Editing a minibinder against a Brevundimonas four-helix bundle

The target was a PA2169 family four-helix-bundle protein from Brevundimonas, or possibly one domain of it: MSANSHDIKVLNSLIEDLIDCADGYRGASDQTNDPRYSQWFERRAAERLDIAEALKQEVRDRGGTPEDNGSILAKASRAFNGFTQAVLGSQKSVFEMVQNAEAKLKGQFENARNDQKLSATTRETIRRGLDQIIAAESDLAALSDYLDPHDQSADPHAPN

The starting design was a minibinder of 64 residues: MKVKFTDEEVDELEEAYNEAKAYLERKAKEFGPSSYSDYRNNEMPQMKIVLDEALRQREERRAQ

Predicted starting complex, target first:
């Protein structure tokens, strides 16, 4: 297996993770009735797919075939999520779901950045993607604080 | 509210669980046993509990 083959394999795994994250945001958009929040989630999905496109271009430049599908893990998570509350007695909120997806994505990018077998060009592409993922953490945290019941004192429908 | 799983839902959950398991096995071979370890150690057991309840309900229906 050539050195290009390892780079392509790692890049394609990250592309799957990015598509999974984008699917998570689109799922979150579908679960909210407020168009401000659904538009925010759709923008995030698009941003994750933009990062994926940069990685796909690196795969093409190396002569590989870029991954264009999400993983079966995202499908399985969605299939089971609808039953988790009923069986386990808890269900993740929309924001917990996207926070978890972002945390998993960040971890995969950090692991790949630390992979010493990758070429310098591939590591740089991954580093740029990681920077964009990290930048989004503050935006997601700000949105979560806005919707947190602690921050909804002016909302007459705030919990308890 | 009690969850009732139809035969179709049980089949769907069983397929999804088995596909996720096979995917994680492939990733472990390709990238090492620590690849996706959080999903394997945390998500898969929760999904197994849900699947086992669904399978239990199907078995009860077949026993009647």
């Amino acid at each position: 297996m050539s050195a290009n083959s390892h780079d392509i394999k790692v890049l394609n795994s990250l592309i799957e993770d990015l598509i999974d994250c984008a699917d998570g945001y689109r799922g979150a958009s579908d679960q909210t009735n407020d168009p401000r929040y659904s538009q925010w989630f759709e923008r995030r999905a698009a941003e994750r797919l933009d990062i994926a496109e940069a990685l796909k271009q690196e795969v093409r430049d190396r002569g590989g075939t870029p991954e264009d599908n999400g993983s079966i893990l995202a499908k399985a998570s969605r299939a089971f999520n609808g039953f988790t509350q009923a069986v386990l007695g808890s269900q993740k909120s929309v924001f917990e779901m996207v926070q978890n997806a972002e945390a998993k994505l960040k971890g995969q990018f950090e692991n790949a950045r630390n992979d010493q077998k990758l070429s310098a060009t591939t590591r740089e592409t991954i580093r740029r993607g990681l920077d964009q993922i990290i930048a989004a953490e503050s935006d997601l945290a700000a949105l979560s604080d806005y919707l947190d019941p602690h921050d909804q004192s002016a909302d007459p429908h705030a919990p308890n | 509210m009690k969850v009732k799983f139809t035969d179709e839902e049980v089949d769907e959950l069983e397929e999804a669980y088995n596909e996720a398991k096979a995917y994680l096995e492939r990733k472990a071979k390709e990238f090492g046993p620590s690849s996706y370890s959080d999903y394997r150690n945390n998500e898969m057991p929760q999904m197994k509990i849900v699947l086992d309840e669904a399978l239990r309900q199907r078995e009860e229906r077949r026993a009647q």

The binding site lay mostly on the target's helices. At one end was a hydrophobic patch formed by Phe80, Phe83, Val87 and Leu88, which ran past Ala76 and Ser77 to Ile72 and Leu73. Beside that stretch was a more polar edge carrying Lys9, Ser13, Glu16 and Asp17. The binder laid two helices across this surface, the first reaching from the phenylalanines to the polar edge and the second running back toward Leu88.

Nothing here was measured: the structures were predicted, and every effect on binding came from a computational assessment of the modelled interface. Each trial made an edit to the best design so far, called the template.

The first trial, Glu30Lys, reversed a charge on the binder's first helix, where the glutamate only grazed the target's Lys9. The edit was predicted to diminish binding. The variant could not be placed on the target with confidence, so repulsion between the two lysines remained only a plausible guess.

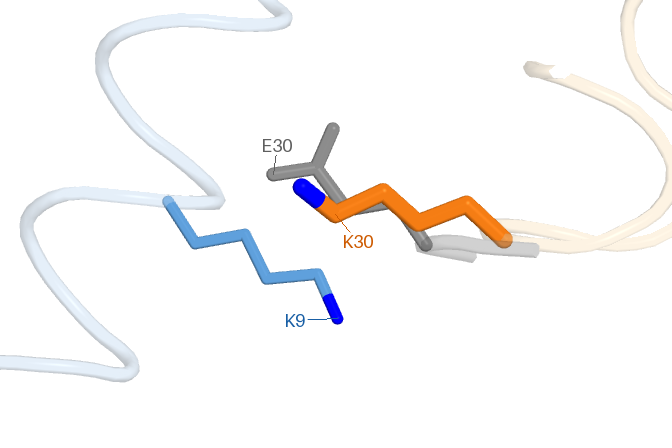
Glu30Lys beside the target's Lys9, with the old side chain in gray, the new one in orange and the target in blue. In every panel, a dashed line is a polar contact in that particular model; the discussion ignores those that don't recur across predictions.

Lys27Val changed a residue one turn back on the same helix. That lysine formed a hydrogen bond to the target's Ser13 and a salt bridge with its Glu16. Valine was computed to be unfavorable, and again no reliable pose emerged. A short, nonpolar side chain can make neither interaction, which probably accounted for the loss.

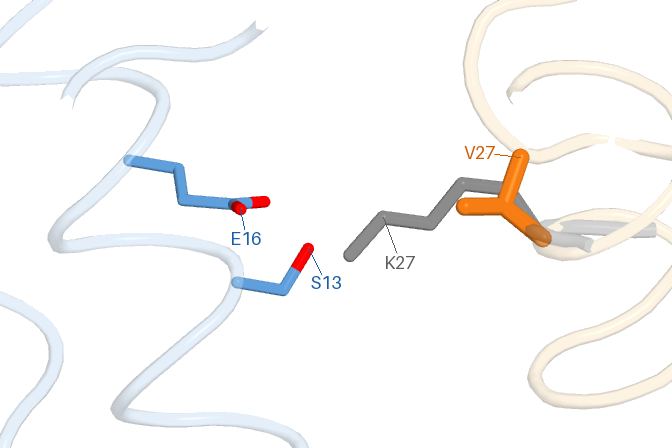
Lys27Val with the target's Ser13 and Glu16, the variant laid onto the earlier design's pose.

On the binder's second helix, Gln46Asn shortened a side chain that rested against the target's Leu88. Predicted binding stayed about the same, and the starting design remained the template. Asparagine still reached Leu88, suggesting that this contact did not need the extra length of glutamine.

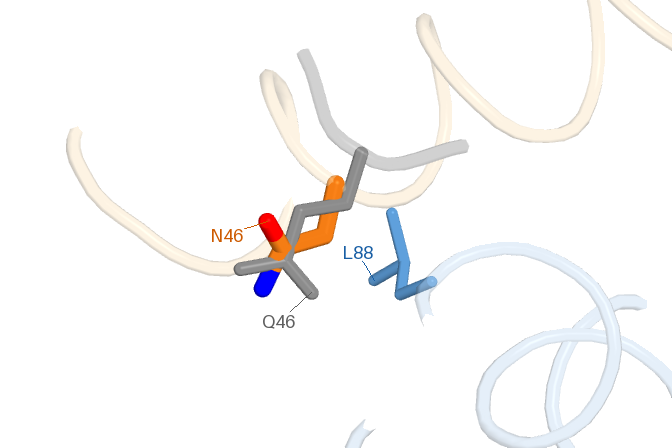
Gln46Asn next to the target's Leu88.

Val50Ile added a carbon one turn further along, where the valine sat against the target's Phe80 and Val87. This edit was predicted to boost binding, and the variant became the template. Isoleucine kept those partners and also met the target's Phe83, Thr84 and Leu88. The larger side chain probably filled space that valine had left open, shielding more of the hydrophobic patch from water.

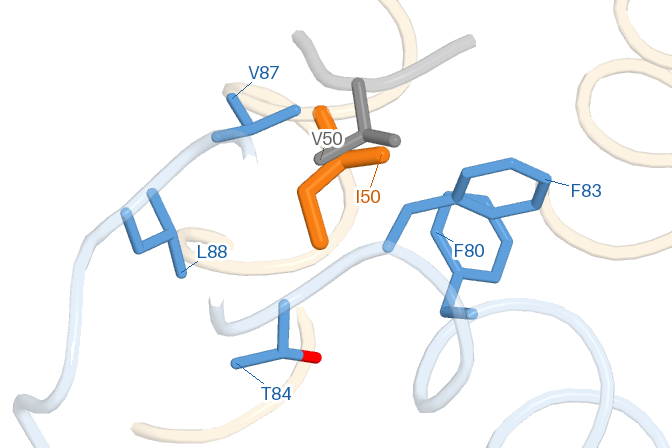
Val50Ile among the target's Phe80, Phe83, Thr84, Val87 and Leu88.

Next came Glu43Arg, also on the second helix, replacing a glutamate that formed a salt bridge with the target's Lys92. The computed effect was roughly neutral, so the edit was not kept. The binder shifted, and Arg43 paired with the target's Asp23, leaned on Ser77 and made hydrogen bonds to Asn81 and the Ser77 backbone. Elsewhere, the binder's Glu19 and Lys27 found new salt bridges, while its Tyr23 lost a hydrogen bond to the target's Glu16. The gains and losses may simply have cancelled.

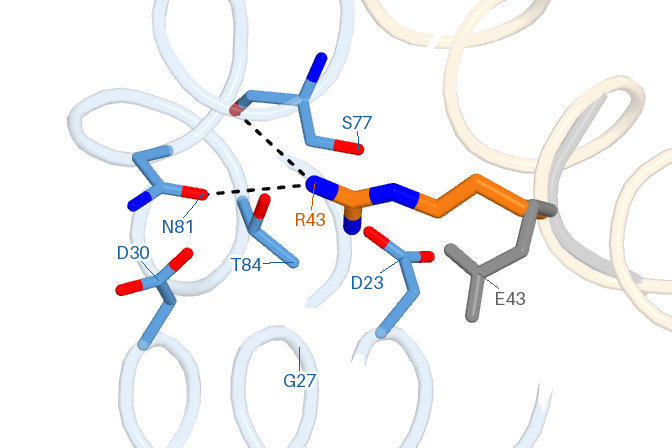
Glu43Arg with the target's Asp23, Gly27, Asp30, Ser77, Asn81 and Thr84, the old binder laid onto the new pose.

Glu30Lys was then tried on the template carrying Ile50, in which Glu30 had no lasting contact with the target. It was predicted to diminish binding sharply. Lysine found no steady partner either, but the binder's Phe31 came away from the target's Ser13, and the binder's Tyr36 lost its hydrogen bond to the target's Asp17. The binder's Glu19 also traded the target's Ile72 for Lys75. Added positive charge may have unsettled the polar edge around the target's Lys9, a reading consistent with both trials of this edit.

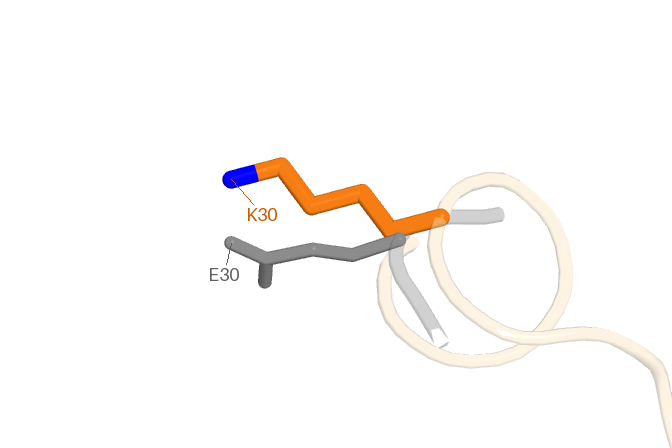
Glu30Lys with the old binder laid onto the new pose and no target residue close enough to draw.

Leu13Met altered a first-helix residue nestled against the target's Ala79, Phe80 and Phe83. The change was computed to be unfavorable. Methionine held on to the phenylalanines but lost Ala79, and the binder's Met47 and Glu53 slipped away from the target's Ser77 and Val87, respectively. Both side chains are hydrophobic, so shape was the likely difference, with branched leucine fitting more snugly than a slender, flexible methionine.

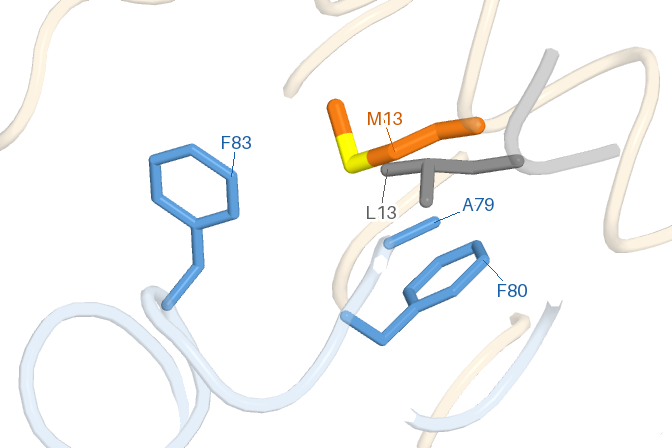
Leu13Met against the target's Ala79, Phe80 and Phe83.

Glu19Asp trimmed an acidic side chain that lay against the target's Ile72. It made little difference to predicted binding and was set aside. Aspartate still touched Ile72. The contacts of the binder's Met47 with the target's Ser77 and of its Ile50 with the target's Thr84 disappeared, apparently at little cost.

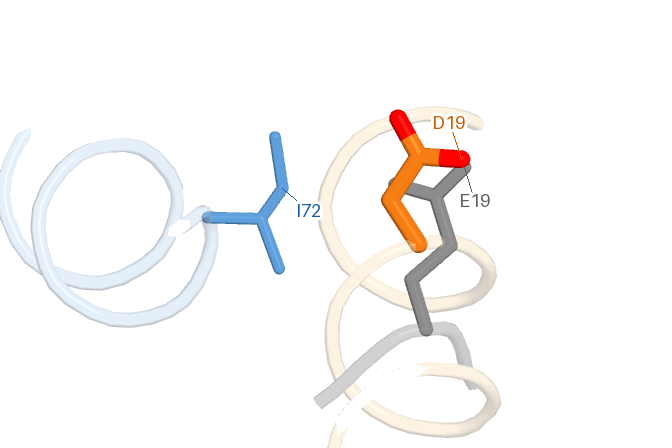
Glu19Asp beside the target's Ile72.

Val10Thr exchanged a methyl group for a hydroxyl early in the first helix, at a position with no consistent target contact. The edit was computed to be favorable and joined Ile50 in the template. Threonine did not engage the target either, and the only other change was that the binder's Glu53 left the target's Val87. The contacts did not explain this gain.

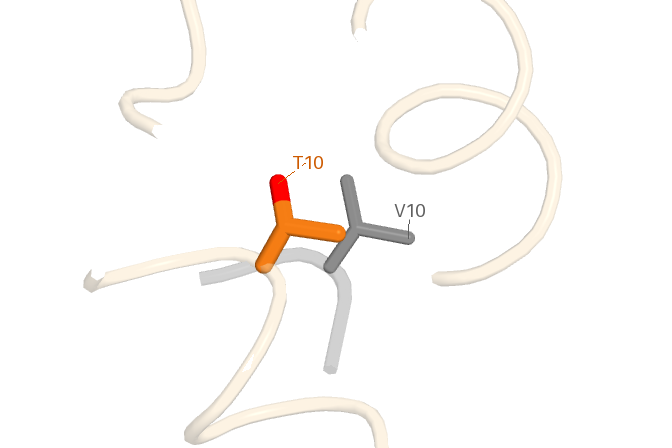
Val10Thr, with no target residue near enough to be shown.

Tyr23Glu replaced an aromatic ring on the first helix with an acid. The tyrosine had made a hydrogen bond to the target's Glu16 and covered its Ser71, Ile72 and Leu73. Glutamate was predicted to boost binding, and it was carried forward with Thr10 and Ile50. It stayed against Ile72 and Leu73 but put a negative charge near Glu16, which would normally be a penalty. Further away, the backbone of the binder's Tyr36 gained a hydrogen bond to the target's Gln108, and the binder's Glu43 gained one to the target's Ser77, although the binder's Val3 and Glu19 lost some packing. Removing the bulky ring may have let the binder settle in a way that outweighed the repulsion.

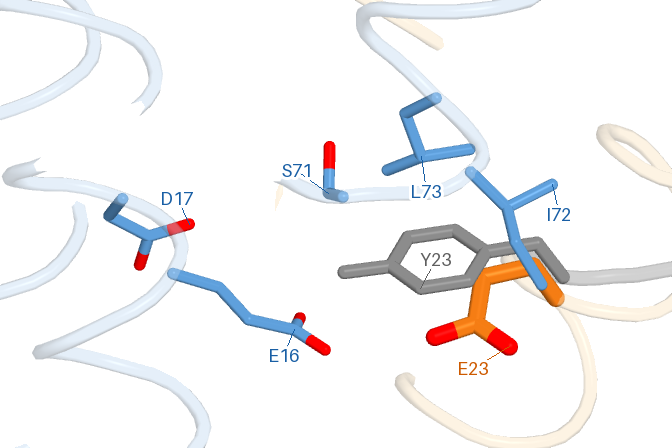
Tyr23Glu with the target's Glu16, Asp17, Ser71, Ile72 and Leu73.

Asn42Thr changed a second-helix residue that had no regular partner on the target. Computed binding was essentially unchanged, and the template stood. Threonine also stayed out of the interface. A salt bridge appeared between the binder's Glu30 and the target's Lys9, without any evident net benefit.

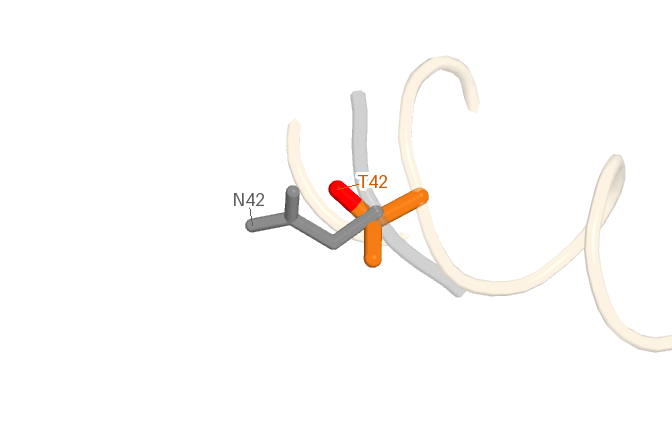
Asn42Thr, with no target residue within drawing distance.

Glu43Arg returned on the current template, where the glutamate now made a hydrogen bond to the target's Ser77 and a salt bridge with its Lys104. Here the edit was computed to be strongly unfavorable. Arginine formed hydrogen bonds to the target's Ser77, Asn81 and Thr84, and the binder shifted again. Its Lys27 left the target's Glu16 for Glu67, and its Phe31 lost the target's Val10. Unlike in the earlier trial, arginine found no salt bridge to replace the one it removed. That difference, together with a better-anchored glutamate, may explain why the same edit was harmless in one template and costly in another.

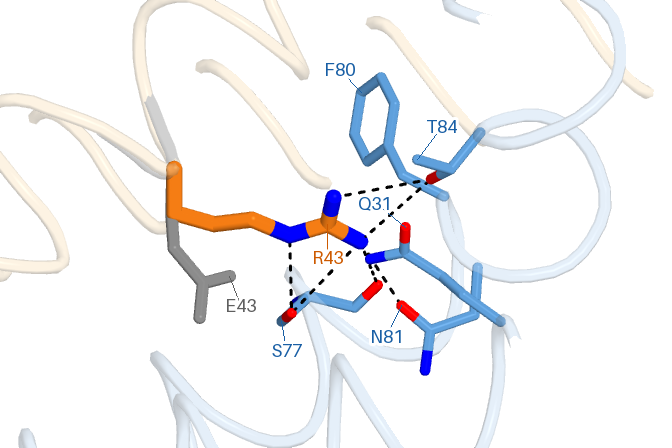
Glu43Arg with the target's Gln31, Ser77, Phe80, Asn81 and Thr84, the old binder laid onto the new pose.

Arg26Phe put an aromatic ring on the first helix where arginine had just brushed the target's Ile72. Predicted binding hardly moved, and the edit was dropped. The ring made no stable contact, though the binder's Val3 regained the target's Phe83 and its Glu30 paired with the target's Lys9. The added hydrophobic surface probably had nothing to bury itself against.

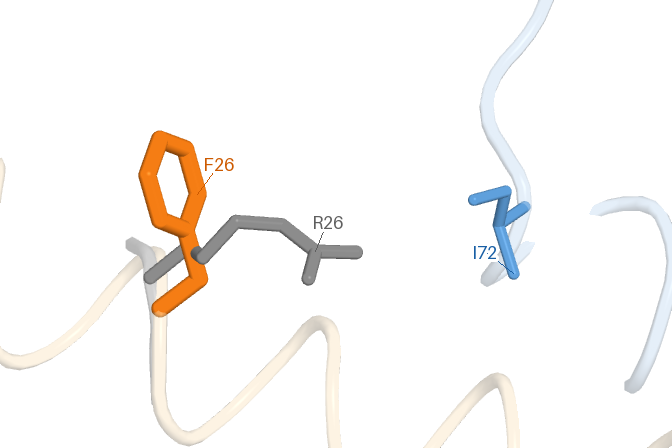
Arg26Phe near the target's Ile72.

Glu19Ala removed most of a side chain that by now only skimmed the target's Ile72. The edit was computed to be neutral and was not adopted. Alanine kept the same faint contact. Taken with the aspartate trial, this suggested that neither length nor charge mattered much at binder position 19.

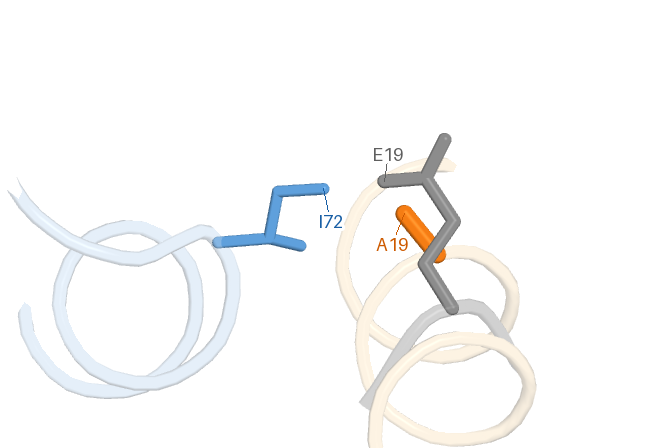
Glu19Ala beside the target's Ile72.

Lys2Ser fell in the binder's opening loop, where the lysine made no sustained contact with the target. It left predicted binding much as it was, and the template did not change. Serine likewise had no partner, and the return of the binder's Val3 to the target's Phe83 seemed to count for little.

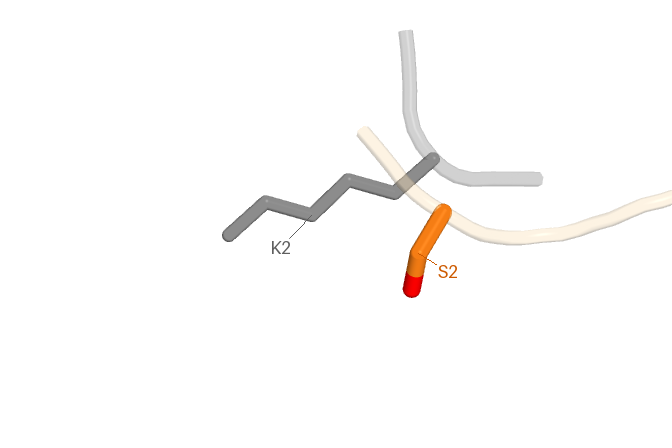
Lys2Ser, with no target residue close enough to appear.

Met47Gln placed a polar amide on the second helix, where methionine lay across the target's Ala76, Ser77 and Phe80. The edit was predicted to diminish binding. Of those partners, glutamine retained only Phe80. The binder's Lys27 and Tyr39 picked up contacts with the target's Leu73, while Tyr39 lost its hold on the target's Lys104. Glutamine is about as long as methionine, but its amide is costly to take out of water and probably suited this largely nonpolar spot less well.

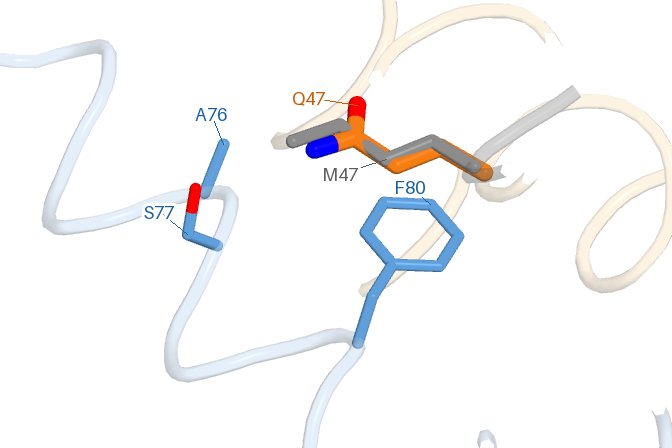
Met47Gln against the target's Ala76, Ser77 and Phe80.

The best design overall carried Val10Thr/Tyr23Glu/Val50Ile. Together these edits were predicted to boost binding greatly over the start, and the interface was modelled with confidence.

Its sequence was: MKVKFTDEETDELEEAYNEAKAELERKAKEFGPSSYSDYRNNEMPQMKIILDEALRQREERRAQ

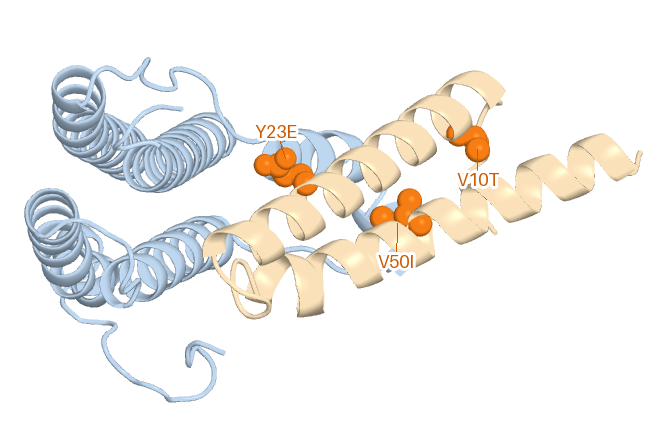
The final complex, with the target in pale blue, the binder in pale orange and the side chains of Val10Thr/Tyr23Glu/Val50Ile as orange spheres.

Against this target, the predictions favored closely fitting hydrophobic side chains over the patch around its Phe80, Phe83 and Val87. On the binder, that meant isoleucine over valine at position 50, leucine over methionine at 13, and methionine over glutamine at 47. The binder's Phe5, Tyr17, Ile49 and Leu51 completed that surface, and its Phe31, Tyr36 and Tyr39 covered the other end of the site, though none of these was tested.

Around the hydrophobic core, the predictions favored particular charges on the binder: Lys27 facing the target's Glu16, Glu43 reaching the target's Ser77 and Lys104, and glutamate rather than lysine at position 30. They also preferred glutamate to tyrosine at 23 and threonine to valine at 10, for reasons that were less clear. Binder positions 2, 19, 26, 42 and 46 tolerated the edits tried without gaining from them. The changes the predictions counted against were a looser or more polar fit on the hydrophobic patch, valine in place of Lys27, lysine at 30 and, with all three retained edits in place, arginine at 43.